Changes to a nanobody and their predicted effects on binding to O13800

The target is the protein with UniProt accession O13800.

Target sequence: MNQVTQFSGNSANLMLYWILKSYYSRFDRIMWIDTLGTFNPAALPLPCLEKTMLVRSFDAQGLKDAVDELESNLKSSEDQAYALCIDSFSNPIGLLMAQGNISFAHAFMMTLGRKCRILTRKFRLAVYLSTSLVYIKQLHLSKPALGNSWPFCLDHSYILEDQQHNKCLVHCNQSRKDLLGCSQLFLLLKGSFTHEYLTIDFYNGTPVSVSSKLHVSPSLYHSSTLNSPS

Starting nanobody, numbered sequentially rather than by an antibody scheme: DVQLVESGGGLVQPGGSLRLSCAASGRTFSSYAVGWFRQAPGKEREFIGAISGSGGSTYYTVSEKGRFTISRDNSKNTLYLQMNSLRPEDTAVYYCAAKEYFTAVSYSDYDYWGQGTLVTVSS

Predicted structure:
């Protein structure tokens, strides 16, 4: 059963590229919804690009139309495995909220998120989302955007925290109880997700690496720093 | 029914640009999703991209690497294809097409087709 996975942070789109670069052979078709206009085809191998449909949607209605188009494709191709990447989900929702009707924007967001989750249960579909972080000044912490109800639409949520020296920490923010655990890992971001001592744990289609020193430490599973701001 | 007429094709040098137009007549243009296709001699018709009826979403094959831009002007019932950095392999007959309901990106799903306009990129 495929799942809805969120990556939040400035480097979140790199995880989407890394997932496709690593696993595009598992999918027959890929839809990439680009809401920021920042899609970089050089980040993906040509065989991956050849099965990828780029959708540019800069508002919430365009995002919904793209998901409805995906649903139509899934219904007509039940034997095929699909990946949906949305970079970024939070931007068009945030623009809709800024128009002043926050109750409508929230309902729109939740309806769309529930639809994505239902599609992953009904069809051979994996959904990968990127979202921004919201900085909480009094706590010196960042948390995923879109508020407290949004996580109910997700199976997994990871926070990417950029570090010095082209590194990024990946923190598990949320994982459903009915799935095998999640790992939080130290990632090296230097134009790619590679490091000499990476150990990959694939609960959500996302490989990660761990050094032998980090493997002995409970800090790999220590998510309390990111869970404190709730 | 909707009728579609392409224009703007012609001879262009490599590295050049062209803007194709597709004029629609008949039923309300804004109710259609519209797209561009091309067919080089001896090849299958190839999807380039499409735009929703509202213009809020555009869909592209990634093989064009961002050289092509689709837009529409519903007040003029016109679809556009801006092509930049043209290469000899872009030589083809270019078609616009329309469908009443936005569905999967496939030329079997489009109901209405123009006659085509020839683009030749010489070198």
């Amino acid at each position: 059963m495929n799942q809805v996975t969120q990556f939040s942070g400035n480097s979140a789109n790199l995880m989407l590229y890394w997932i496709l670069k690593s696993y595009y052979s598992r999918f027959d078709r890929i839809m990439w919804i680009d809401t920021l206009g920042t899609f970089n085809p050089a980040a993906l191998p040509l065989p991956c690009l050849e099965k990828t449909m780029l959708v540019r949607s800069f508002d919430a209605q365009g995002l919904k139309d793209a998901v409805d188009e995906l649903e139509s494709n899934l219904k007509s191709s039940e034997d095929q495995a699909y990946a949906l990447c949305i970079d970024s989900f939070s931007n068009p929702i945030g623009l809709l909220m800024a128009q002043g009707n926050i109750s409508f924007a929230h309902a729109f967001m939740m309806t769309l998120g529930r639809k994505c989750r239902i599609l992953t249960r009904k069809f051979r579909l994996a959904v990968y989302l990127s979202t921004s972080l919201v900085y909480i000044k009094q706590l010196h912490l960042s948390k995923p955007a879109l508020g407290n109800s949004w996580p109910f639409c997700l199976d997994h949520s990871y926070i990417l925290e950029d570090q010095q020296h082209n590194k990024c920490l990946v923190h598990c923010n949320q994982s459903r109880k009915d799935l095998l655990g999640c790992s939080q890992l130290f990632l090296l971001l230097k134009g790619s997700f590679t490091h000499e001592y990476l150990t990959i744990d694939f609960y959500n289609g996302t490989p990660v690496s761990v050094s032998s020193k980090l493997h002995v430490s409970p800090s790999l599973y220590h998510s309390s720093t990111l869970n404190s701001p709730s | 029914d909707v009728q579609l007429v392409e224009s703007g094709g012609g001879l262009v040098q490599p590295g050049g640009s062209l803007r194709l137009s597709c004029a629609a007549s008949g039923r309300t243009f804004s109710s259609y999703a519209v797209g561009w296709f091309r067919q080089a001699p001896g090849k299958e018709r190839e999807f380039i991209g499409a735009i929703s009826g509202s213009g809020g979403s555009t869909y592209y094959t990634v093989s064009e690497k961002g050289r092509f831009t689709i837009s529409r002007d519903n007040s003029k019932n016109t679809l556009y294809l801006q092509m930049n950095s043209l290469r000899p392999e872009d030589t083809a007959v270019y078609y616009c097409a329309a469908k009443e309901y936005f569905t999967a990106v496939s030329y079997s799903d489009y109901d209405y087709w123009g006659q085509g306009t020839l683009v030749t990129v010489s070198s």

All structures and outcomes here come from prediction, and none from measurement.

The first variant, Y59F+T61A+V62I, is probably a weaker binder than the start, according to the calculation. It removes a hydroxyl from CDR2 and makes two nearby framework residues more hydrophobic. Neither design docks convincingly, so there are no contacts to interpret, and the start remains the baseline.

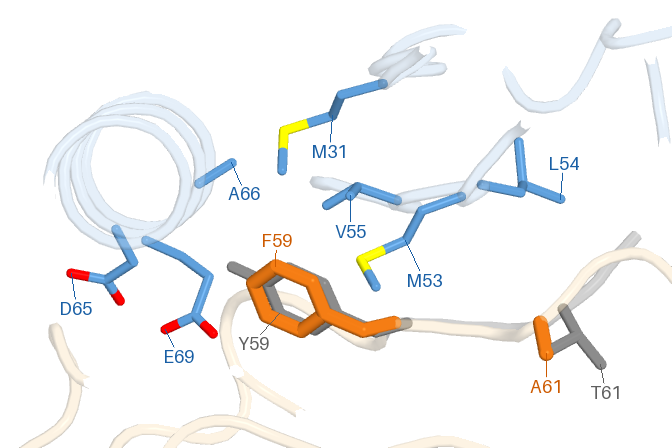
Y59F and T61A, with old side chains in gray and new ones in orange, near target Met53, Val55 and Glu69 in blue. Throughout, dashed lines are the polar contacts of just the one model drawn; some don't hold up in repeat predictions, and the text doesn't count them.

With T58Y in CDR2, predicted binding is greatly improved, and this becomes the baseline. The nanobody now adopts a defined pose, in which Tyr58 makes a main-chain hydrogen bond with target Arg56, on a strand, and rests against target Phe58. The aromatic contact plausibly helps seat the loop.

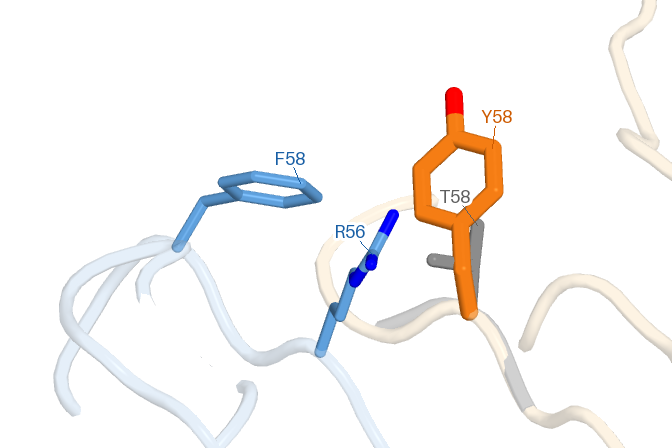
T58Y beside target Arg56 and Phe58.

S57H+Y59V+A104R is predicted to be strongly deleterious, and no reliable pose survives. In the baseline, binder Ser57 hydrogen-bonds to target Ser57 and the Gly62 backbone, while binder Tyr59 lies on target Met53, Val55 and Glu69. Ala104 in CDR3 only grazes the surface. The two CDR2 changes are therefore the likelier cause, though neither is isolated.

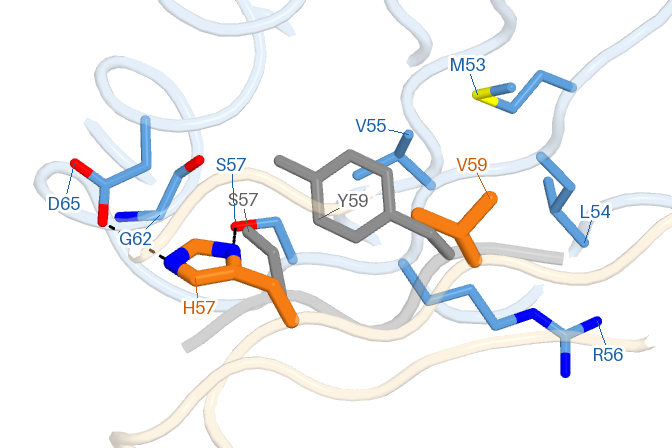
S57H and Y59V, with target Met53 through Ser57, Gly62 and Asp65.

Y58T+T61A+V62I leaves predicted binding essentially unchanged and is not kept. The pose shifts, however. Binder Val62 had sat among target Phe39, Leu49, Thr52 and Leu54, whereas Ile62 meets target Ser72, and the Thr58 backbone bonds to target Arg29. This sequence differs from the first variant only in retaining Tyr59, yet fares much better, which suggests that the hydroxyl matters.

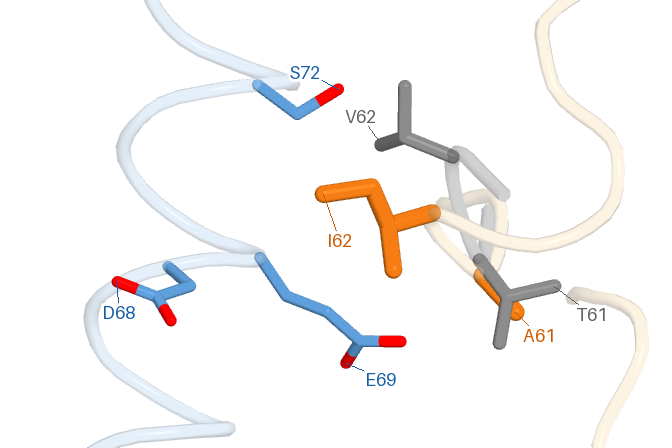
V62I and T61A near target Asp68, Glu69 and Ser72, with the old binder superposed on the new pose.

The calculation disfavors Y58T+T61A+T103R. Binder Thr58 keeps the main-chain bond to target Arg56 but gives up the packing on Phe58, and Arg103 in CDR3 only brushes target Glu69 and Ser72. Hydrogen bonds from binder Ser54 to target Asp65 and from binder Gly56 to target Phe58 also disappear, apparently without compensation.

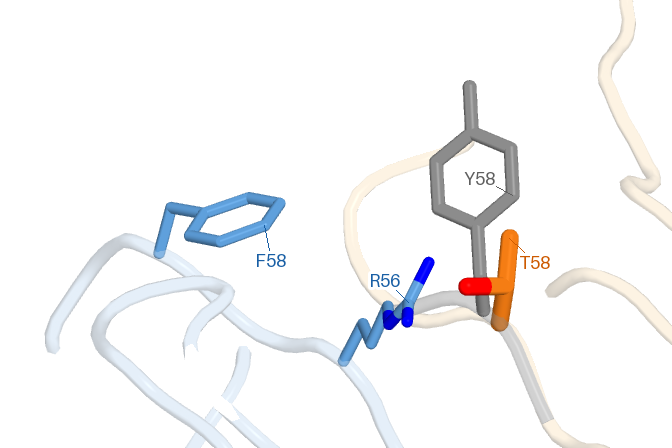
Y58T beside target Arg56 and Phe58.

Y58T+T61A+A104R is expected to be a slightly weaker binder. The same CDR2 contacts go, along with the bond from binder Ser57 to target Gly62. Here, though, the arginine reaches a target helix, lying against Asn73 and making a backbone hydrogen bond to Glu69, which may offset part of the loss.

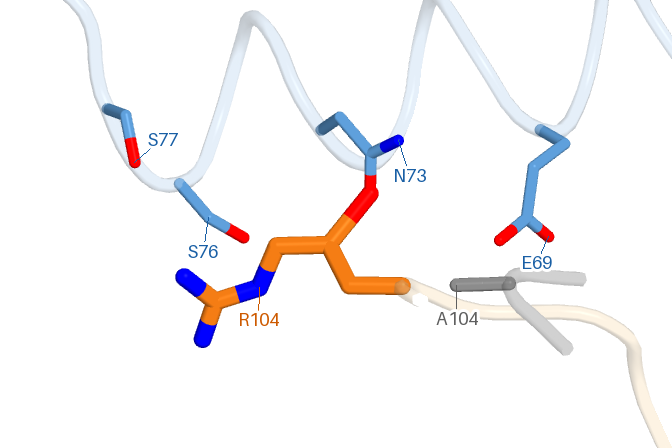
A104R near target Glu69, Asn73, Ser76 and Ser77, with the old binder superposed on the new pose.

G56E+Y58D+Y59M, all in CDR2, is predicted to destabilize the complex. Asp58 gains a salt bridge with target Arg56, but Glu56 loses the glycine's main-chain bond and brings its negative charge close to target Asp59. Met59 still covers target Met53 and Val55, though no longer Glu69. Repulsion and lost contacts seem to outweigh the new ion pair.

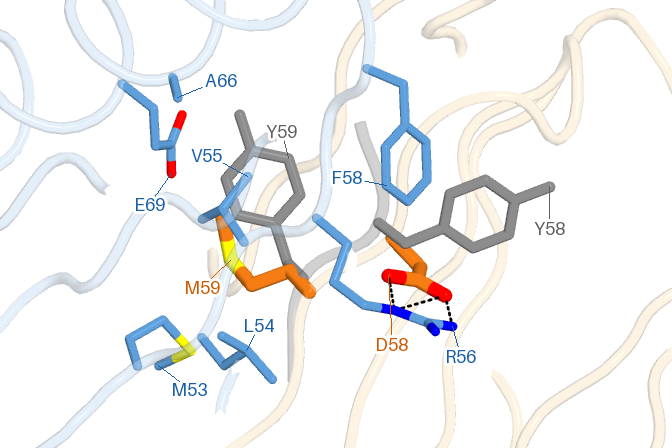
Y59M and Y58D, with target Met53, Val55, Arg56, Phe58 and Glu69.

Y58T+T61A+V62F is slightly favored by the calculation and becomes the baseline. Framework Phe62 spreads over a hydrophobic target patch of Phe39, Pro41, Leu49 and Leu54, and binder Lys65 picks up target Leu46, although several CDR2 hydrogen bonds are lost. The otherwise identical Ile62 variant was neutral, so the small advantage belongs to phenylalanine, perhaps because its ring fits this patch better.

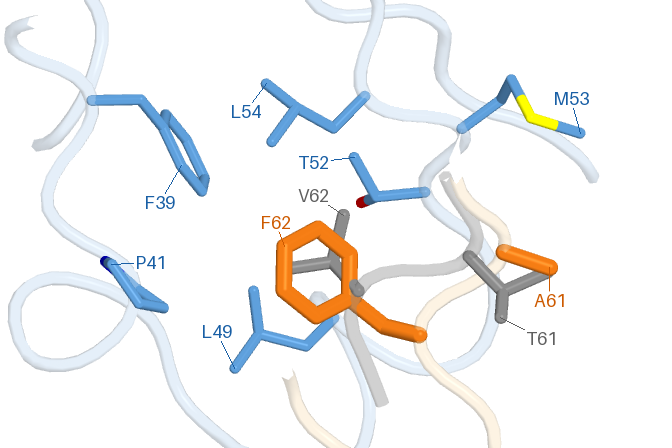
V62F and T61A, with target Phe39, Pro41, Leu49 and Thr52 through Leu54.

For F62V+V105I+S108E, predicted binding is probably reduced. Val62 still occupies the patch, and some CDR2 hydrogen bonds return. In CDR3, however, Val105 had both leaned on target Glu69 and made a backbone hydrogen bond to it, whereas Ile105 contacts target Met53 instead. Glu108, like the serine it replaces, finds no lasting partner.

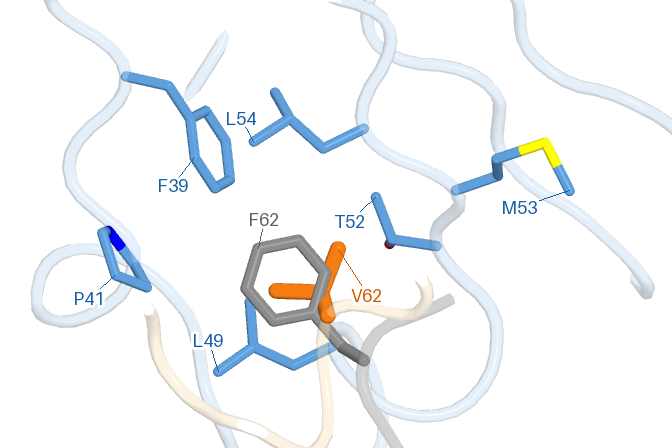
F62V among target Phe39, Pro41, Leu49, Thr52, Met53 and Leu54.

T58Y+F62V is predicted to be slightly deleterious. Tyr58 regains target Phe58, and binder Ser54 and Ser57 recover their bonds to target Asp65 and Gly62. Against that, the smaller Val62 misses target Phe39 and Pro41, and binder Val105 releases target Glu69. As in the previous variant, extra CDR2 bonds do not appear to repay the losses elsewhere.

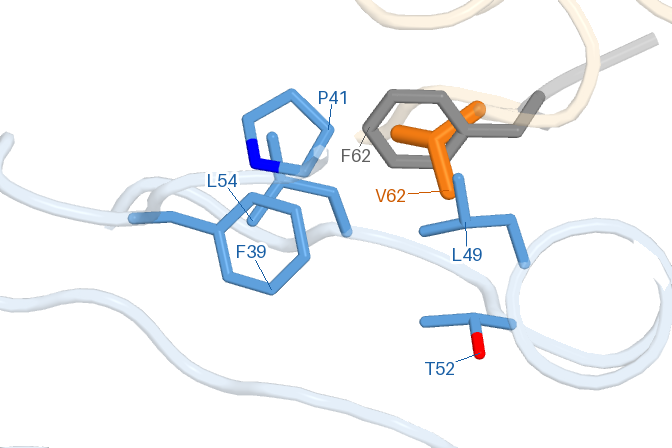
F62V with target Phe39, Pro41, Leu49, Thr52 and Leu54.

S52K+S57T+F62V is predicted to stabilize the complex and is carried forward as the baseline. In CDR2, Ser52 had no persistent contact, but the longer, positively charged Lys52 forms a salt bridge with target Glu69. Thr57 gives up the hydrogen bond to target Ser57, Val62 covers less of the patch than phenylalanine did, and binder Tyr60 gains packing on target Arg56. The salt bridge is the most plausible source of the gain, although S52K is not tested alone.

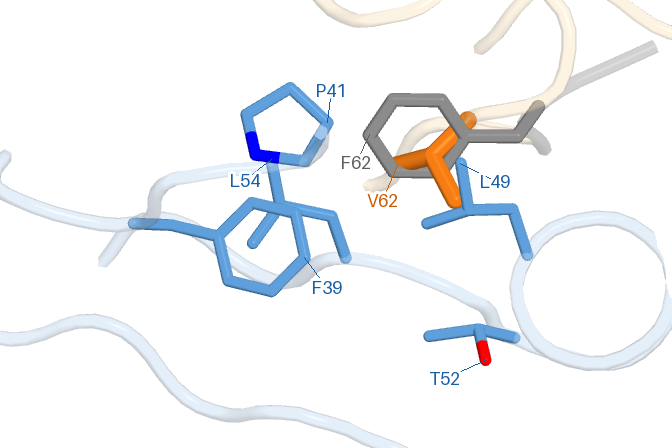
F62V facing target Phe39, Pro41, Leu49, Thr52 and Leu54.

T103R on its own is predicted to be neutral, so the baseline stands. Arginine, like threonine, only skims target Glu69. A positive charge near this glutamate seems to bring little when it does not actually pair with it.

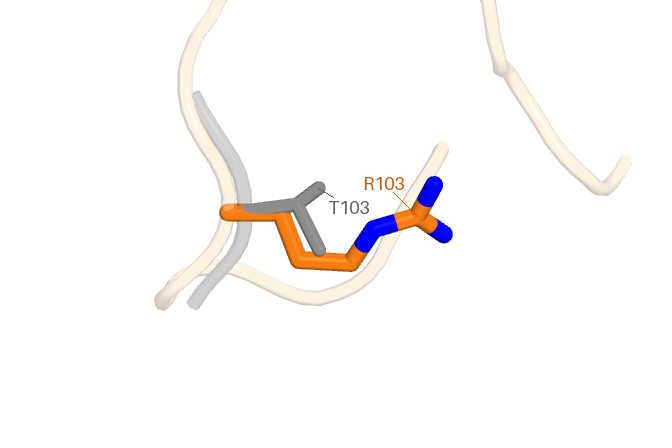
T103R, with no target residue near enough to be drawn.

K52S+T57S+Y107W is expected to be a much weaker binder. Trp107 gives CDR3 new packing on target Arg29 and Met53, where tyrosine had no steady contact, and binder Ser57 again bonds to target Ser57. But the salt bridge to target Glu69 is gone, as is the packing of binder Tyr60 on target Arg56.

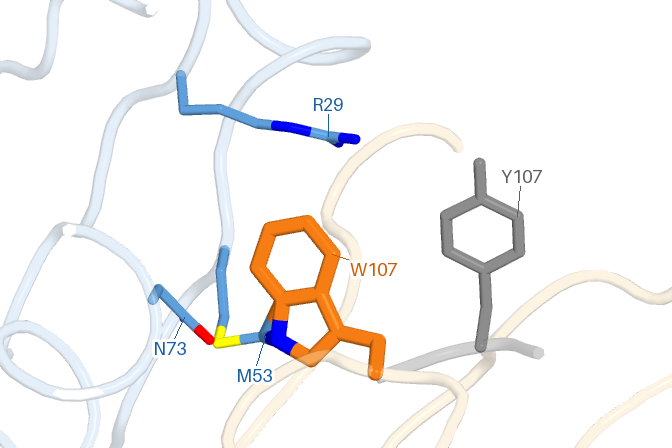
Y107W near target Arg29, Met53 and Asn73.

With K52S+T57S+S106F, predicted binding is sharply reduced. Phe106 replaces an unengaged CDR3 serine and touches target Met31, Met53, Glu69 and Asn73, while neighboring Val105 loses its hold on Glu69. This variant and the previous one add different aromatics but share both reversions, which points again to Lys52 without separating it from Thr57.

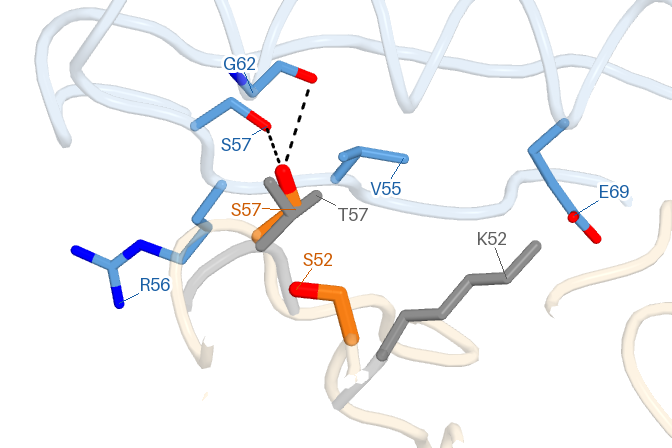
T57S and K52S, with target Val55, Arg56, Ser57, Gly62 and Glu69.

The best design overall is the baseline established by S52K+S57T+F62V. Because positions 58 and 62 have returned to their original residues, it differs from the start by S52K+S57T+T61A. Its predicted binding is far better than that of the start, and the modelled interface is of moderate confidence.

Final sequence: DVQLVESGGGLVQPGGSLRLSCAASGRTFSSYAVGWFRQAPGKEREFIGAIKGSGGTTYYAVSEKGRFTISRDNSKNTLYLQMNSLRPEDTAVYYCAAKEYFTAVSYSDYDYWGQGTLVTVSS

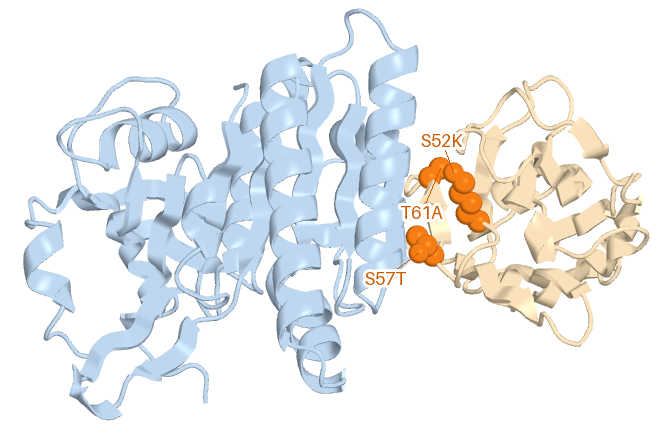
The whole final complex, with the target in pale blue, the binder in pale orange and the side chains changed by S52K+S57T+T61A as orange spheres.

The predictions favor a binder that lays CDR2 and the adjoining framework along the target strand, with main-chain bonds from binder 58 to Arg56 and from binder Tyr60 to Leu54. Both threonine and tyrosine serve at 58, so the ring that helped the starting design is dispensable in later backgrounds. Tyrosine is preferred at 59, where it covers target Met53, Val55 and Glu69, with binder Phe47 also on Met53. Position 62 suits a hydrophobic side chain, valine or phenylalanine, against target Leu49 and Leu54. Target Glu69 is best met by a lysine at binder 52, together with Val105 from CDR3. Thr57 and Ala61 belong to the favored combination, but their contacts do not explain any benefit.

The calculations argue against replacing Tyr59, placing an acid at binder 56 beside target Asp59, or giving up the Lys52 and Thr57 pair for bulky CDR3 aromatics, although each of these was tried alongside other changes. Arginine at binder 103 or 104 shows no predicted gain in any variant carrying it.